# Shaping a minibinder against a YbaK-like protein

The target is a YbaK/aminoacyl-tRNA synthetase-associated domain-containing protein from unclassified Verrucomicrobiota, possibly just one domain of it. The site spans strands, loops and adjoining helices.

Target sequence: MTCLERIEQYLKQQGVRYEVLHHARAFTAQRVAQAEHIPGKMQVKVVILRSGDQFCMAVLPAVAHVDVAAFSKVVGKPCKLATETEFKDLFPDSEIGAMPPLGSFYMLPIYADDLLEEDDQIAMQAGTHTESVRIAWDDYLRLERPTLAQISHRAYA

Starting 67-residue binder: SNMFSEDEKDEYPLDYLSESLYEKLKKGEPLTLEELEQVRTAFVQGGAEPDSPPMKKIDEEIRKAKQ

All structures and outcomes here are computed, not measured. Each candidate changes the binder and is compared with the parent sequence, the best design so far.

## 1. E19R, Y22F and A42R

Problem: In the binder's second helix, E19 touches target H153 and Y22 touches target H65. In the third, A42 grazes target L81. Is the E19R/Y22F/A42R candidate worse at binding?

Solution: Yes, it is predicted to be worse, and no reliable bound arrangement emerges. The added positive charges and the lost hydroxyl cannot be judged separately.

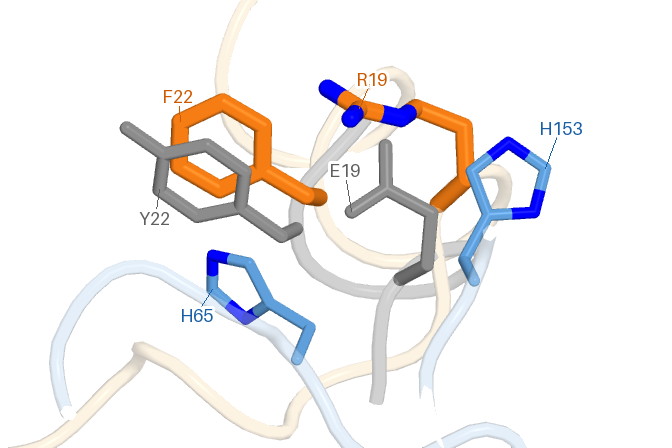
E19R and Y22F, overlaid on the parent's pose near target H65 and H153, with old side chains gray, new ones orange and target residues blue. Throughout, dashed lines are the polar contacts of just the one model drawn; a bond that most other predictions lack is treated as absent in the text.

## 2. D15N

Problem: First-helix D15 touches target T28 and hydrogen-bonds with target A29, Q30 and K45. Where does D15N land relative to the parent sequence?

Solution: Above it in the prediction, so D15N is kept. N15 retains the K45 bond and trades the other contacts for a bond to target A62's backbone. Binder D10 loses its salt bridge to target R31. A neutral side chain may sit more easily beside this loop.

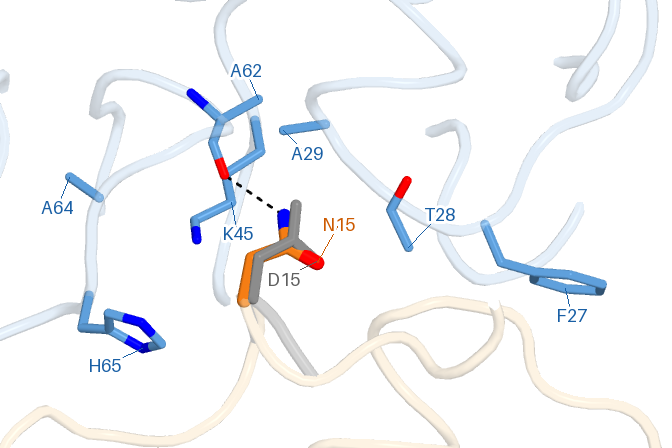
D15N near target T28, A29, K45 and A62.

## 3. E11Q, L17V and V44I

Problem: Binder E11 brushes target F27 and T28, L17's backbone bonds to target H65, and V44 rests against target E84. Suppose E11Q, L17V and V44I were introduced. What would happen to binding?

Solution: It is predicted to weaken greatly, with no dependable placement. The changes look conservative, and none can be singled out.

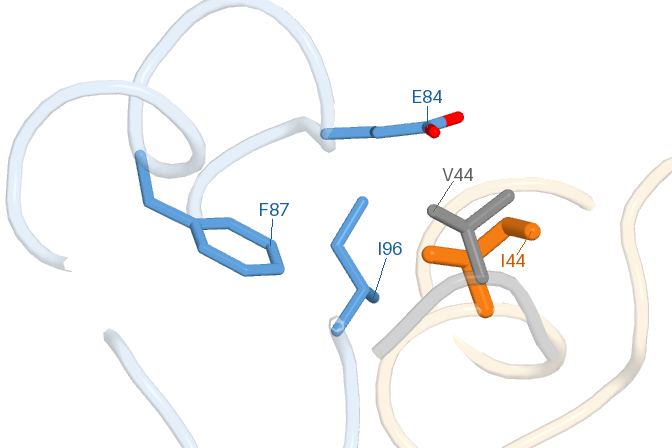
V44I near target E84, F87 and I96.

## 4. Q45M

Problem: Third-helix Q45 touches target I48 and F87 and hydrogen-bonds to the backbones of target I48, A82 and G97. What does Q45M do to the complex's strength?

Solution: It strengthens it greatly in the model and is carried forward. M45 nestles among target F87, I96, G97 and M99, a largely nonpolar pocket that probably suits methionine better than an amide. Some contacts elsewhere lapse, while binder S18 reaches target L81 and binder E34 forms a salt bridge with target K80.

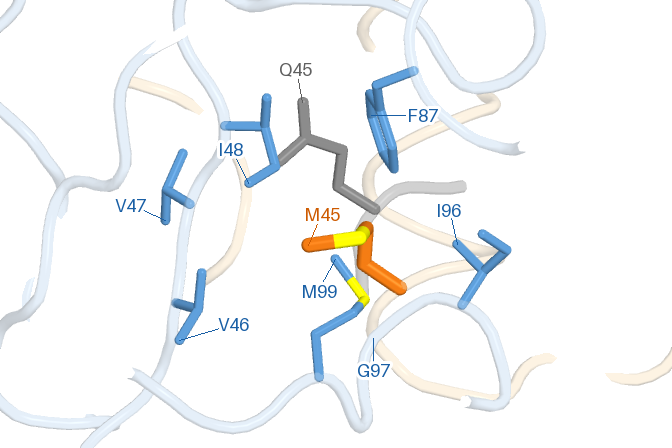
Q45M among target I48, F87, I96, G97 and M99.

## 5. Y16W

Problem: First-helix Y16 lies against target K45 and bonds to target G97's backbone. Does Y16W make the binder stickier?

Solution: No, it is predicted to be about equally sticky, and the parent sequence stays. W16 keeps the K45 contact without the G97 bond, suggesting that either ring serves and the bond is dispensable.

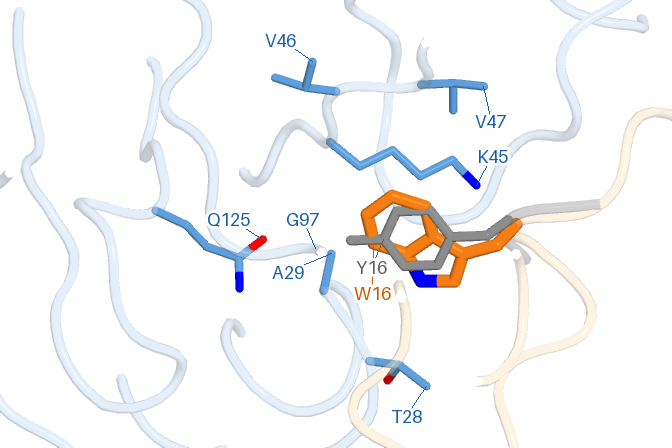
Y16W near target K45, V47 and G97.

## 6. L17E

Problem: L17, in the loop after the binder's first helix, bonds through its backbone to target H65. Does L17E compromise recognition?

Solution: Yes, predicted recognition suffers badly, and the binder finds no convincing position. Glutamate could make the same backbone bond, so the likelier problem is a charge near nonpolar target residues such as V47 and L81.

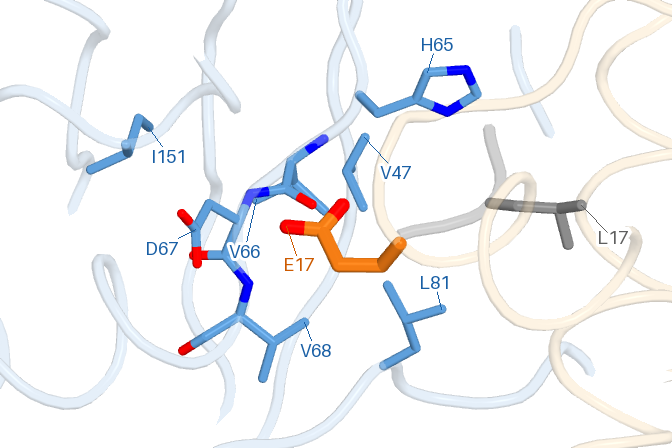
L17E overlaid on the parent's pose near target V47, H65 and L81.

## 7. D10W, Y16W and E23K

Problem: Binder D10 and E23 now have no lasting target contact, while Y16 meets target K45 and G97. Is the D10W/Y16W/E23K candidate worse at binding?

Solution: No, it is predicted to be better, and all three changes are kept. W10 leans on target F27, W16 touches K45, and K23 grazes target H153, while binder N15 loses its A62 bond. Y16W alone makes little difference, so the gain may come from the new aromatic pairing, from K23 or from the combination.

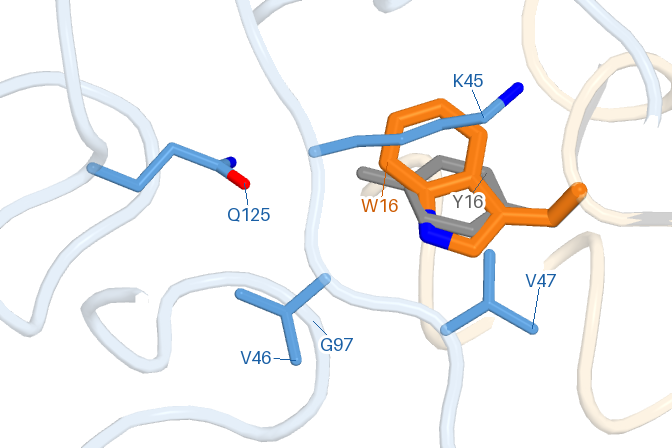
Y16W near target K45, G97 and Q125.

## 8. S18E

Problem: Binder loop residue S18 sits against target L81. Where does S18E land relative to the parent sequence?

Solution: Far below it in the prediction. E18 touches target V68 instead. Binder E11 and Y12 gain backbone bonds to target F27, but the E19 bond to target V66 and the E34 salt bridge disappear. A longer, charged side chain probably shifts the binder on this nonpolar surface.

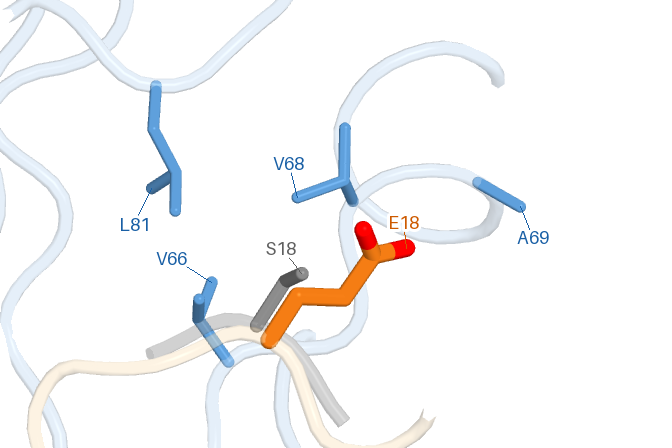
S18E near target V66, V68 and L81.

## 9. E19F, Y22P and T41R

Problem: Binder E19 meets target V66 and H153, Y22 meets target H65, and third-helix T41 contacts target T83, E84 and F87. Suppose E19F, Y22P and T41R were introduced. What would happen to binding?

Solution: It would be expected to weaken sharply, and no trustworthy complex emerges. Proline may disrupt the second helix and the larger residues may crowd the interface, but their effects are not separated.

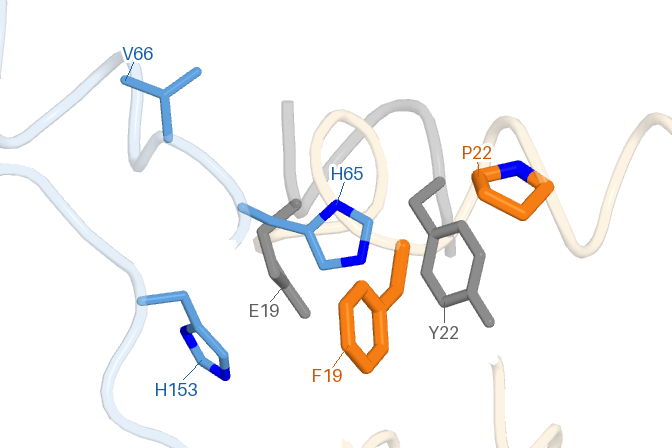
E19F and Y22P overlaid on the parent's pose near target H65, V66 and H153.

## 10. M45F

Problem: Binder M45 occupies the pocket of target F87, I96, G97 and M99. What does M45F do to the complex's strength?

Solution: It weakens it severely in the model, leaving the binder's placement uncertain. Being nonpolar is apparently not enough: a rigid ring may not fit where flexible methionine does.

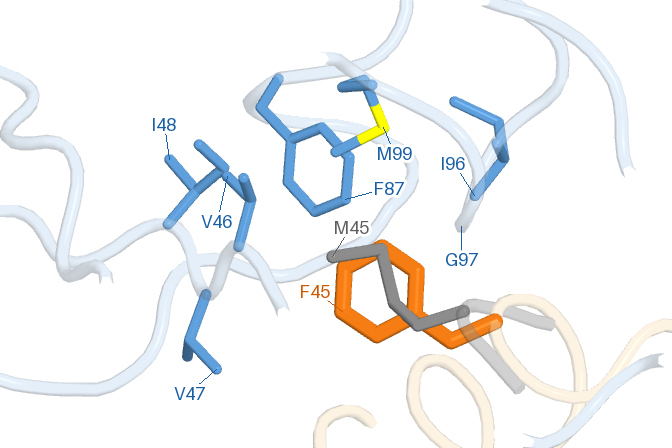
M45F among target F87, I96, G97 and M99.

## 11. N15D

Problem: Binder N15 touches target V63 and bonds through its backbone to target K45. Does reverting it with N15D make the binder stickier?

Solution: No, it is predicted to be much less sticky. D15 keeps the K45 bond and adds one to target Q30, but leaves V63. Backbone bonds from binder L17 to target H65 and binder G47 to target R25 also vanish. Negative charge again seems unwelcome here.

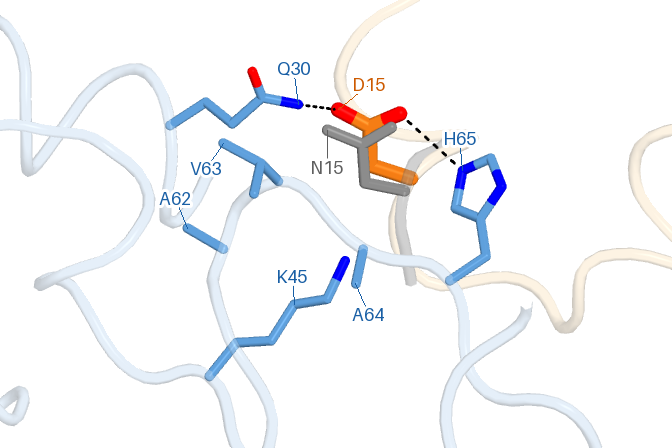
N15D near target Q30, K45 and V63.

## 12. E19K

Problem: Binder E19 shares a backbone hydrogen bond with target V66 and touches target H153. Does E19K compromise recognition?

Solution: Yes, predicted recognition falls steeply. K19 touches target H65 and H153 but loses the V66 bond, and binder S18 leaves L81. Positive charge may suit these histidines poorly, consistent with the earlier candidate containing E19R.

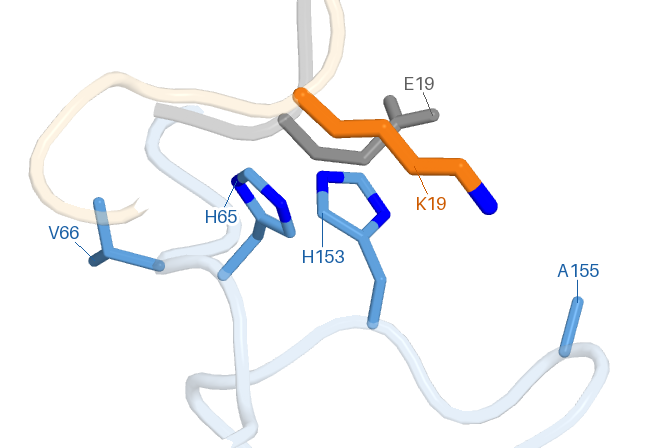
E19K near target H65, V66 and H153.

## 13. N15Y

Problem: Binder N15 contacts target K45 and V63. Is the N15Y candidate worse at binding?

Solution: No, it is predicted to be equivalent and is not adopted. Y15 keeps the K45 bond and spreads across target V63, A64 and H65. The extra contact brings no clear gain, suggesting that neutrality matters more here than size.

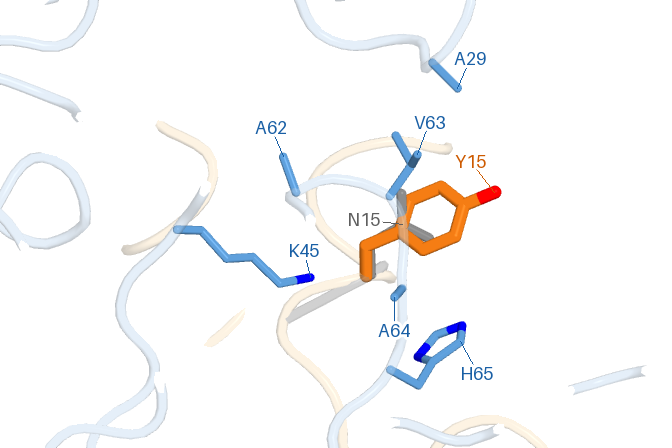
N15Y near target K45, V63, A64 and H65.

## 14. K9E, E37D and T41N

Problem: Binder K9 skims target F27, E37 touches target T83, and T41 contacts target T83, E84 and F87. Where does K9E/E37D/T41N land relative to the parent sequence?

Solution: Far below it in the prediction. E9 reaches target F27 and T28, but the shorter D37 loses T83, and N41 loses F87. Binder S18 and E34 also lose their partners. A loosened third helix is plausible, though no change is isolated.

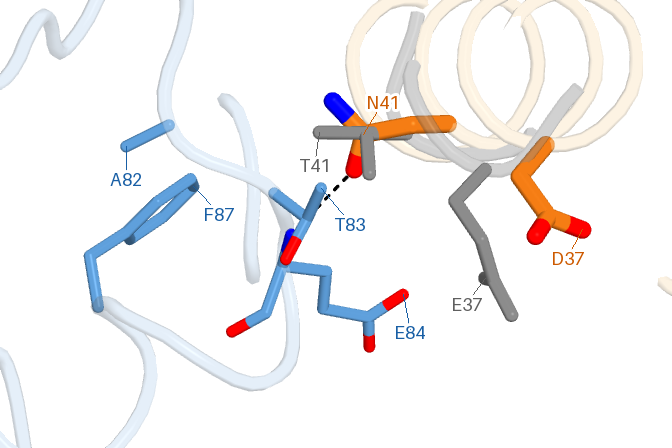
T41N and E37D near target T83, E84 and F87.

## 15. E19D

Problem: Binder E19 engages target V66 and H153. Suppose E19D were introduced. What would happen to binding?

Solution: Little change is predicted, so the parent sequence stays. D19 preserves both contacts and adds a hydrogen bond to H153. Either acidic residue appears to suit this spot.

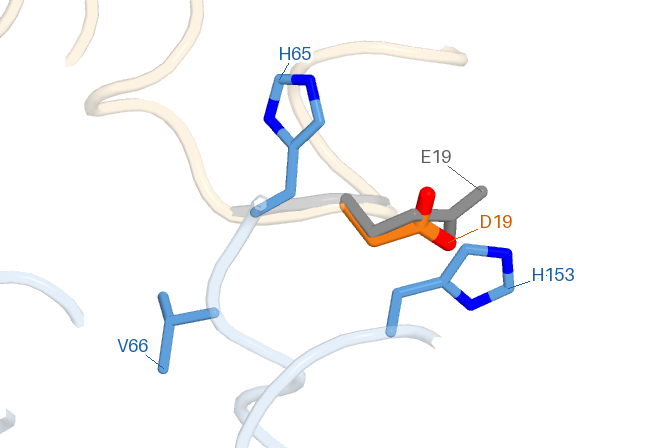
E19D near target H65, V66 and H153.

## 16. Y22N

Problem: Binder Y22 rests against target H65. What does Y22N do to the complex's strength?

Solution: It weakens it greatly in the model. N22 hydrogen-bonds to H65, but binder L17 loses its own H65 bond, N15 leaves V63 and S18 leaves L81. Tyrosine's ring probably steadies this region in a way a small amide cannot.

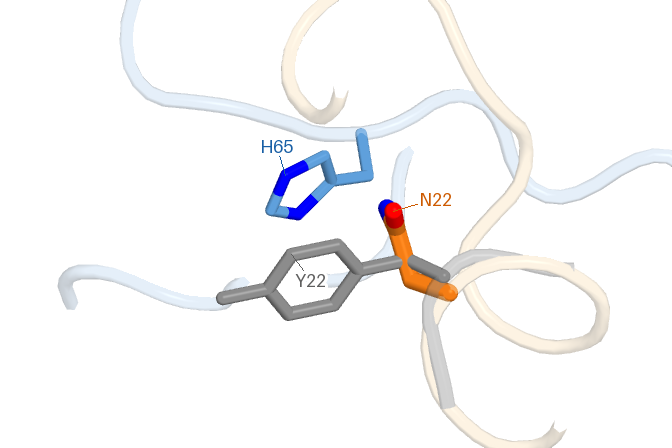
Y22N beside target H65.

## What this target wants

The best design carries D10W, D15N, Y16W, E23K and Q45M, and is predicted to bind far better than the start.

Final sequence: SNMFSEDEKWEYPLNWLSESLYKKLKKGEPLTLEELEQVRTAFVMGGAEPDSPPMKKIDEEIRKAKQ

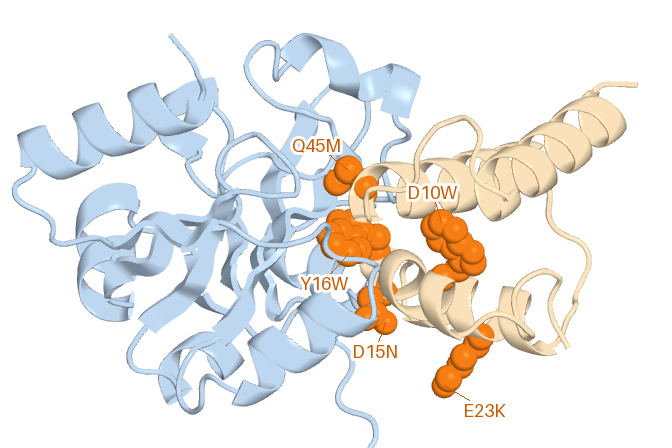
The final complex, with the target pale blue, the binder pale orange and side chains that differ from the start as orange spheres.

The predictions favor flexible, nonpolar methionine at binder position 45, in the pocket of target F87, I96, G97 and M99. They also favor a neutral residue at 15 beside V63, either tested aromatic at 16 against K45, leucine at 17, small serine at 18 against L81, an acid at 19 near H153 and tyrosine at 22 against H65.

Binder W10 on target F27, and binder E37 and T41 along target T83, support the modelled interface but are never changed alone. Salt bridges from binder E34, R40 and E49 to target K80, E84 and R25, respectively, are present but not directly tested.

The predictions disfavor aspartate at 15, glutamate at 17 or 18, lysine at 19, asparagine at 22 and phenylalanine at 45. They also caution against chasing a new hydrogen bond at the expense of the surrounding fit.